Design review of a minibinder against human actin-related protein 2/3 complex subunit 4

Target sequence: TATLRPYLSAVRATLQAALCLENFSSQVVERHNKPEVEVRSSKELLLQPVTISRNEKEKVLIEGSINSVRVSIAVKQADEIEKILCHKFMRFMMMRAENFFILRRKPVEGYDISFLITNFHTEQMYKHKLVDFVIHFMEEIDKEISEMKLSVNARARIVAEEFLKNF

Starting binder sequence: SKEIAKILAEFRVFFEGVKLALLENVKKEFRKYDPDGEVELSEEDQKGIYNYLKGILLDYEEEFIEKLERLEQ

This is the structural model for those sequences.
Amino acid sequence: TATLRPYLSAVRATLQAALCLENFSSQVVERHNKPEVEVRSSKELLLQPVTISRNEKEKVLIEGSINSVRVSIAVKQADEIEKILCHKFMRFMMMRAENFFILRRKPVEGYDISFLITNFHTEQMYKHKLVDFVIHFMEEIDKEISEMKLSVNARARIVAEEFLKNF
Amino acid sequence: SKEIAKILAEFRVFFEGVKLALLENVKKEFRKYDPDGEVELSEEDQKGIYNYLKGILLDYEEEFIEKLERLEQ
């Protein structure tokens, strides 16, 4: 937890900068979910991909293009139950996202989920709200999985200890 | 030794029930976040959660077996 705040701060700052540099307008609208192709086709948008790592398993890749920013996130999944819950919570949060965040998940090797932010999104809400959503998403995944594991472990221990006390 | 085998059988039934009840608790907690049932836990997901619960209870099961072994002496 000691490294979480600096990590999220770096992600927030980087994403804010990427969205400001793209300066999306309604007249540069393309229906894309492949920012790598757009970046290669436009020399005027020379934002190099940025990787922000907390550790080997927790990282974010931010890729910018002429009219979009892709944010790819690798979430900690240390054991089998975290993997299961993580994938289900990610789907739940994506389905519960506001309608203007209808992003098609696009797998990037080494990452669990990607968000594609386009001028359609920046026309619907302020850029800082888009950044807040991404940061909130990252915070909620970690929090809810940890709380559920702690609850399960505690209940299992209580039941087992009550049984063993009678023997 | 036949008495010990019966006690072990009762133990296994009890802890099987515990694992299944804890699995149901996980499903209920997940439902709080998905009340409409839009994201379902598959049979494979449930089996994975069950195996995790089995791992949590392993130390307690071993402790019980050790207690029974001491009673045979």
């Amino acid at each position: 937890t000691a490294t979480l705040r600096p990590y999220l701060s770096a992600v927030r700052a980087t994403l804010q900068a990427a969205l400001c540099l793209e300066n999306f307008s309604s007249q540069v609208v393309e229906r894309h979910n492949k920012p790598e192709v757009e970046v290669r086709s436009s020399k005027e948008l020379l934002l190099q991909p940025v990787t922000i790592s907390r550790n080997e398993k927790e990282k974010v890749l931010i890729e910018g293009s002429i009219n979009s920013v892709r944010v790819s996130i690798a979430v900690k999944q240390a054991d089998e139950i975290e993997k299961i819950l993580c994938h289900k919570f990610m789907r739940f949060m994506m389905m519960r996202a506001e309608n203007f965040f209808i992003l098609r998940r696009k797998p990037v090797e080494g990452y669990d989920i990607s968000f594609l932010i386009t001028n359609f999104h920046t026309e619907q809400m302020y850029k800082h709200k888009l950044v807040d959503f991404v940061i909130h998403f990252m915070e909620e995944i970690d929090k809810e999985i940890s709380e559920m594991k702690l609850s399960v472990n505690a209940r299992a221990r209580i039941v087992a200890e009550e049984f063993l006390k009678n023997f | 030794s036949k008495e010990i085998a019966k006690i072990l059988a009762e133990f296994r039934v009890f802890f099987e029930g515990v694992k299944l009840a804890l699995l149901e608790n996980v499903k209920k907690e997940f439902r709080k976040y998905d009340p409409d049932g839009e994201v379902e836990l598959s049979e494979e997901d449930q089996k994975g959660i069950y195996n995790y619960l089995k791992g949590i209870l392993l130390d307690y099961e071993e402790e019980f077996i050790e207690k029974l072994e001491r009673l045979e002496q």

The site lay mainly on two helical stretches of the target, Ile81 to Arg96 and Glu144 to Leu164, where hydrophobic patches were bordered by charged side chains. The 73-residue binder covered it with two helices and their connecting loop. Every residue below with a number above 73 belongs to the target. All structures and binding outcomes here were predicted by computer, and none was measured.

Step 1, Glu10Asn + Tyr33Arg + Glu63Ile, came out ahead of the start in the prediction and became the baseline. On the binder's first helix, Tyr33 had rested against target Phe89 and Phe92 and hydrogen-bonded to Glu144. Arginine stayed against Phe89 and formed a salt bridge with Glu144, a plausible but unisolated source of the gain. Position 10 made no lasting contact in either form, and position 63 remained on target Leu164.

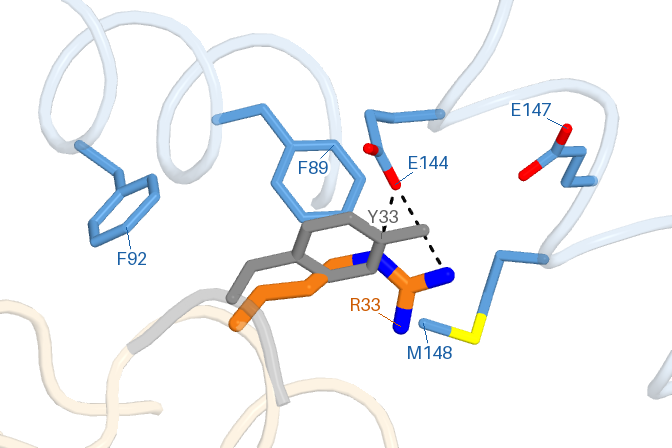
Tyr33Arg beside target Phe89, Phe92 and Glu144, with the old side chain gray, the new one orange and target residues blue. Dashes in these pictures mark polar contacts in a single prediction; some don't hold up in repeat predictions, and the text doesn't count them.

Step 2, Val39Tyr + Gly48Arg + Phe64Val, scored far below the baseline and was dropped. Val39, in the binder's loop, had nestled among target Lys88, Arg91, Phe92 and Met95. On the second helix, Gly48 had grazed target Glu80 and Ile84, while Phe64 had met Phe163, Leu164 and Phe167. The variant could not be placed reliably on the target, so crowding by the larger side chains or lost packing at position 64 remained conjecture.

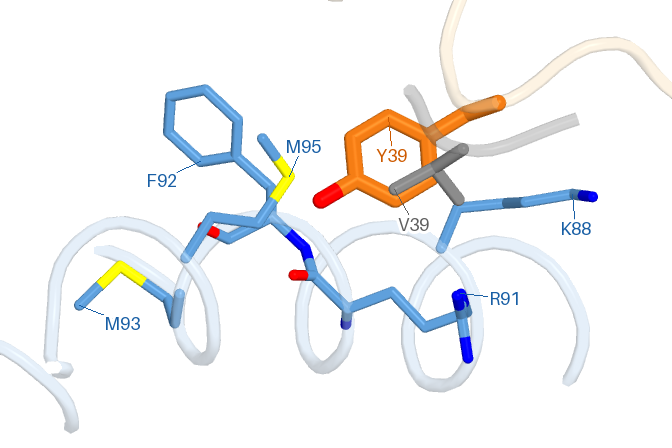
Val39Tyr with target Lys88, Arg91, Phe92 and Met95.

Step 3, Leu41Glu + Ile49Leu, came out behind and was not kept. The binder's loop residue Leu41 had leaned on target Lys88, whereas glutamate only brushed Arg91. Leucine at 49 loosened the second helix's contact with target Ile81 and Ile84. New hydrogen bonds elsewhere apparently did not make up for the poorer packing.

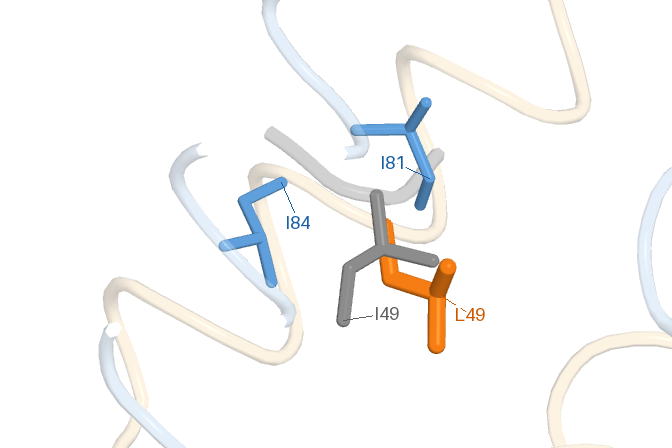
Ile49Leu with target Ile81 and Ile84.

Step 4, Tyr52His + Phe64Leu, scored above the baseline and replaced it. Both second-helix side chains became smaller. His52 preserved the contact with target Ile81 and the hydrogen bond to Asn153 but left Lys149, and Leu64 held Leu164 and Phe167 but left Phe163. Meanwhile binder Ile7 reached Phe167, Phe15 reached Val159, and Tyr60 gained a hydrogen bond to Glu161. The reduced bulk may have let the helices settle better.

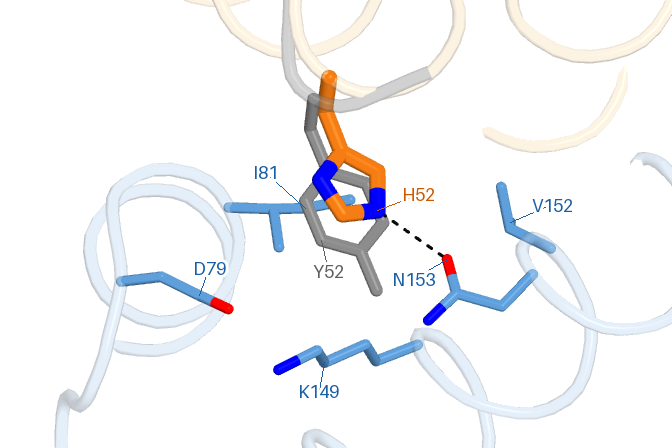
Tyr52His with target Ile81, Lys149 and Asn153.

Step 5, Tyr60Glu, fell far behind in the prediction and was discarded. From the second helix, the tyrosine had spanned target Arg157, Ala160, Glu161 and Leu164 and hydrogen-bonded to Glu161. Glutamate retained only Ala160 and Leu164. The likely costs were the missing ring and a negative charge placed near Glu161.

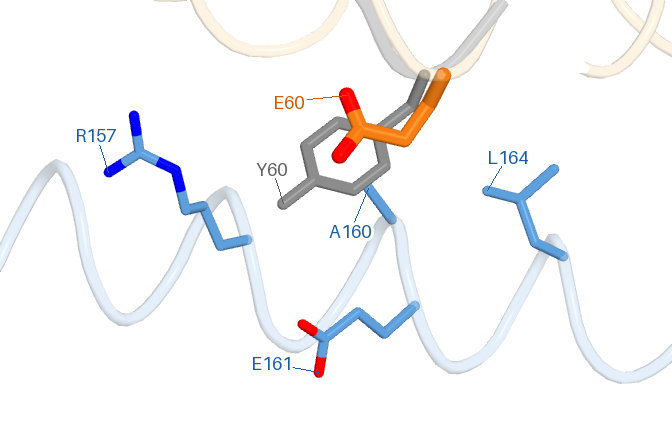
Tyr60Glu with target Arg157, Ala160, Glu161 and Leu164.

Step 6, Val39Gly, probably scored below the baseline, which stayed in place. Valine had touched target Lys88, Arg91 and Phe92, but glycine, lacking a side chain, held none of them. The loop's other contacts shifted, with binder Asp34 gaining a salt bridge to Arg91 and Leu41 leaving Lys88.

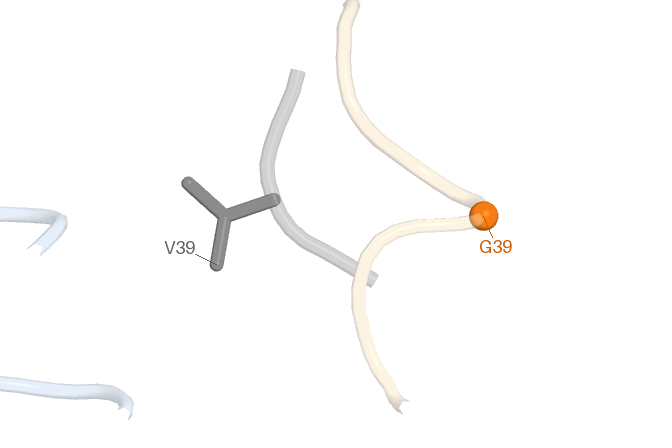
Val39Gly, with the old binder laid onto the new pose and no target residue near enough to draw.

Step 7, Glu38Asp + Asp45Asn, ended behind the baseline and was set aside. The shorter acid at loop position 38 still reached target Met95. Asn45, on the second helix, stayed against target Ile84 but offered Lys88 a hydrogen bond in place of a salt bridge. The lost charge pair seemed the likelier cause, although neither substitution was tested alone.

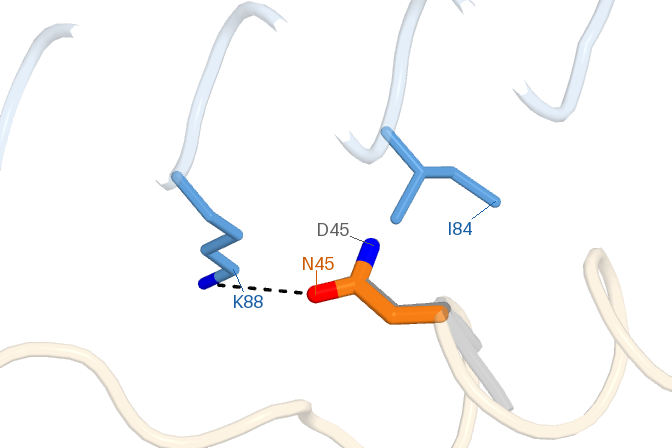
Asp45Asn with target Ile84 and Lys88.

Step 8, Phe15Leu + Val39Gly + Tyr60Leu, scored far below the baseline and went no further. Binder Phe15 had lain against target Val159, Ala160 and Phe163, next to the patch covered by Tyr60, while Val39 had supported the loop. No dependable pose emerged. Removing both rings and the valine together may have stripped away too much hydrophobic surface.

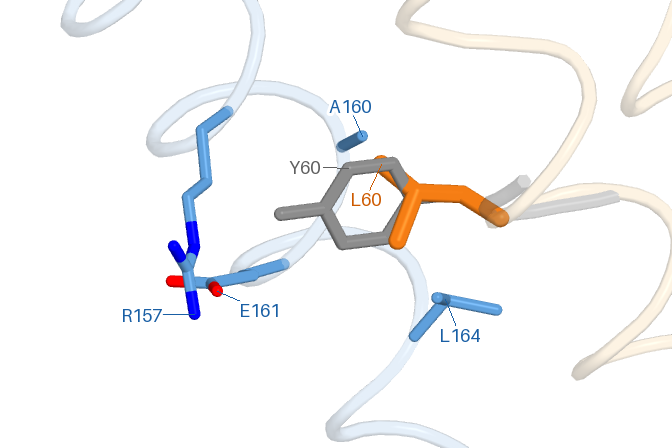
Tyr60Leu with target Arg157, Ala160, Glu161 and Leu164.

Step 9, Ile7Gln + Asp59Glu, came out ahead, and both substitutions were carried forward. Position 7, on the first helix, touched target Phe167 before and after. Asp59, on the second, had lacked a steady partner, but glutamate, one carbon longer, formed a salt bridge with target Arg157, which binder Ile56 now also contacted. That extra reach was the most evident explanation.

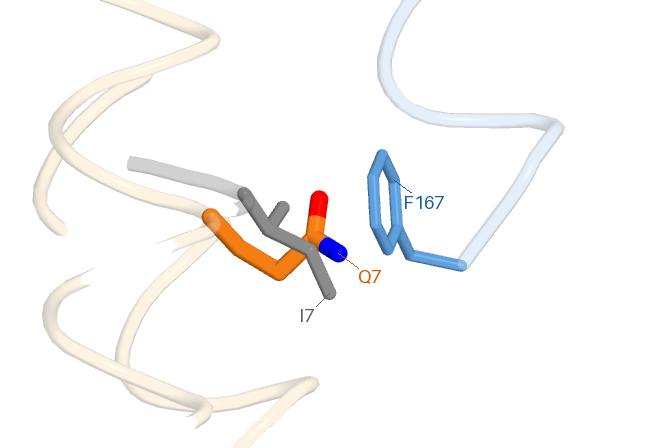
Ile7Gln with target Phe167.

Step 10, Gln7Ile + Arg33Lys, finished about level with the baseline and was not adopted. Isoleucine kept the contact with target Phe167. Lysine, like arginine, lay along target Phe89 and Phe92 and paired with Glu144, suggesting that either long, positive side chain suited position 33.

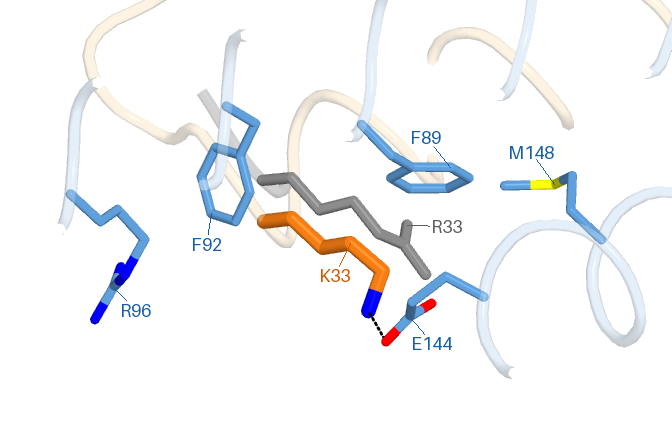
Arg33Lys with target Phe89, Phe92 and Glu144.

Step 11, Val39Gly on the current baseline, scored below it, so valine stayed. Its contacts with target Lys88, Arg91, Phe92 and Met95 vanished with glycine, and binder Phe15 also came off its patch. This firmed up the doubtful result of step 6, pointing to lost packing and perhaps an overly flexible loop.

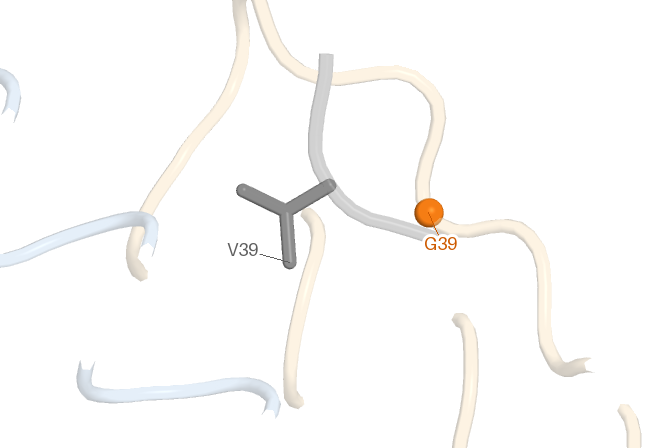
Val39Gly, with the earlier binder superposed on the new pose and no target residue within drawing range.

Step 12, Asn25Pro, edged slightly ahead in the prediction and became the baseline. Asparagine had only skimmed target Arg155, whereas proline sat against it, and binder Ala21 gained a backbone hydrogen bond to the same arginine. Binder Phe11 picked up Ala160 and Leu164 as Phe15 lost its contacts. Proline usually strains a helix, but it cannot donate the usual helical hydrogen bond and here may have freed the Ala21 carbonyl for the target.

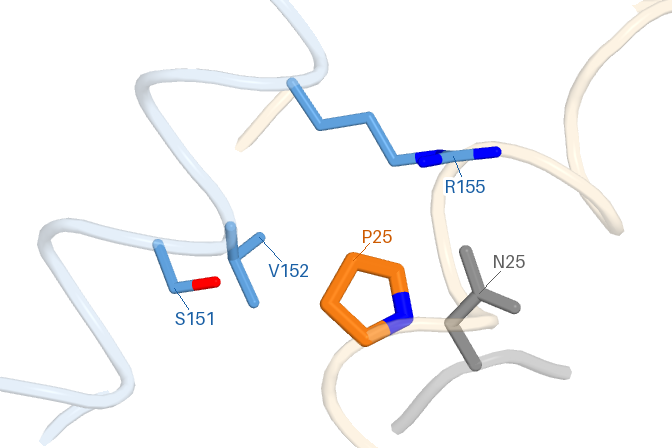
Asn25Pro with target Ser151, Val152 and Arg155.

Step 13, Ala21Lys + Tyr60Glu, came out far behind and was dropped. Lys21 exchanged the backbone bond to target Arg155 for a salt bridge with Glu162. Glu60 paired with target Arg157 and touched Ala160 but lost Glu161 and Leu164. Read alongside step 5, this suggested that added charge pairs could not replace the tyrosine.

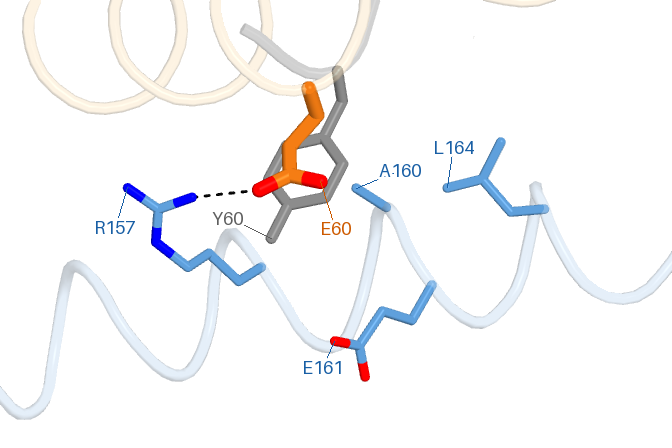
Tyr60Glu among target Arg157, Ala160, Glu161 and Leu164.

Step 14, Glu59Arg, scored below the baseline, and glutamate was retained. The salt bridge with target Arg157 gave way to neighboring positive charges, and binder Ile56 lost its contact with that arginine. This single substitution supported the electrostatic reading of step 9.

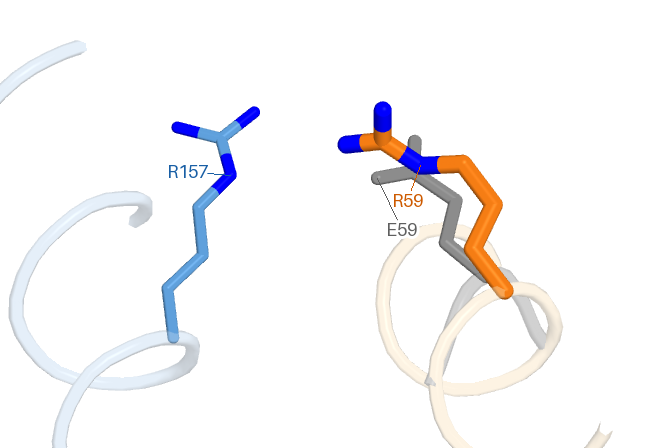
Glu59Arg with target Arg157.

Step 15, Pro25Asp + Phe30Leu + Val39Gly, slipped slightly behind and was not kept. Asp25 formed a salt bridge with target Arg155, while the Ala21 backbone bond disappeared. Leu30, on the first helix, kept target Lys88 and traded Phe92 for Phe89 and Met148, and Gly39 scarcely reached Lys88. The new contacts may have partly offset the missing valine, but the effects could not be separated.

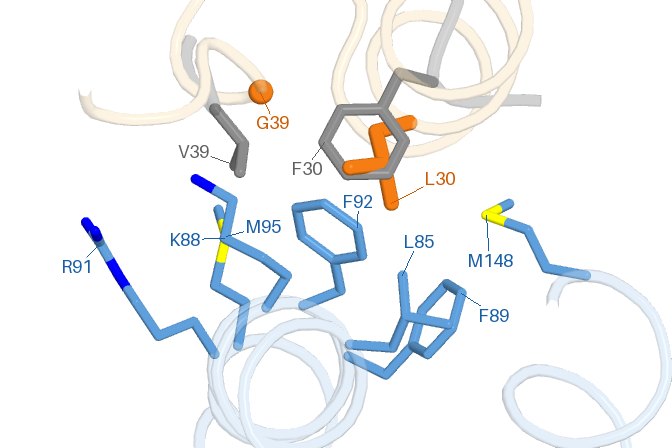
Phe30Leu and Val39Gly with target Lys88, Phe89, Arg91, Phe92 and Met148.

Step 16, Gln7Ile + Glu38Trp, scored far below the baseline and was discarded. Position 7 still met target Phe167, and tryptophan added Arg96 to the loop's contact with Met95. Gln7Ile had been part of a level result in step 10, so suspicion fell on replacing an acid with a bulky ring near a positive residue. Some first-helix contacts were lost, including the Ala21 bond, but others appeared, and the contacts did not explain the size of the drop.

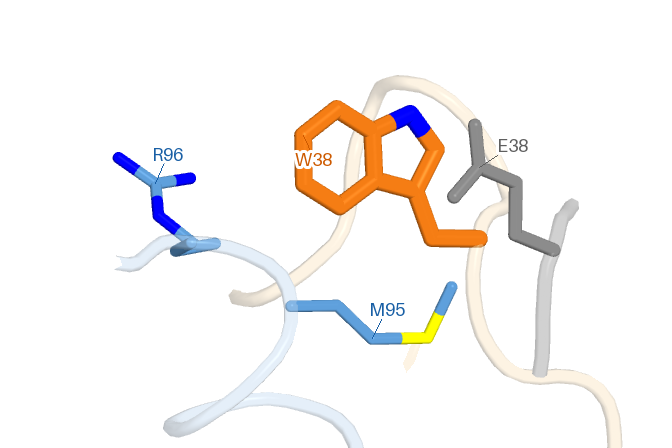
Glu38Trp with target Met95 and Arg96.

The best design was the baseline from step 12, which came out far ahead of the start in the prediction, with a confidently modelled interface. It carried Ile7Gln + Glu10Asn + Asn25Pro + Tyr33Arg + Tyr52His + Asp59Glu + Glu63Ile + Phe64Leu.

Final binder sequence: SKEIAKQLANFRVFFEGVKLALLEPVKKEFRKRDPDGEVELSEEDQKGIYNHLKGILLEYEEILIEKLERLEQ

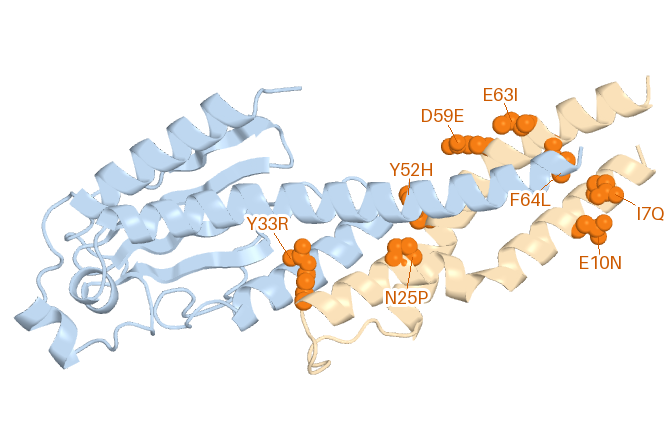
The whole final complex, with the target pale blue, the binder pale orange and side chains that differ from the start as orange spheres.

The predictions most clearly favored a binder with tyrosine at 60, covering the target from Arg157 to Leu164, a compact hydrophobic residue such as valine at 39, and glutamate at 59, opposite Arg157. On the weaker evidence of combined substitutions, they favored a long positive side chain at 33 for target Glu144, aspartate at 45 for Lys88, and the binder pairs Leu41 with Ile49 and His52 with Leu64. Proline at 25 added a little beside target Arg155. Binder Phe11, Phe14 and Leu22 supplied hydrophobic cover from target Ala156 to Leu164 but were never varied. The predictions disfavored glutamate at 60, glycine at 39, arginine at 59 and, less certainly, large aromatic side chains at loop positions 38 and 39.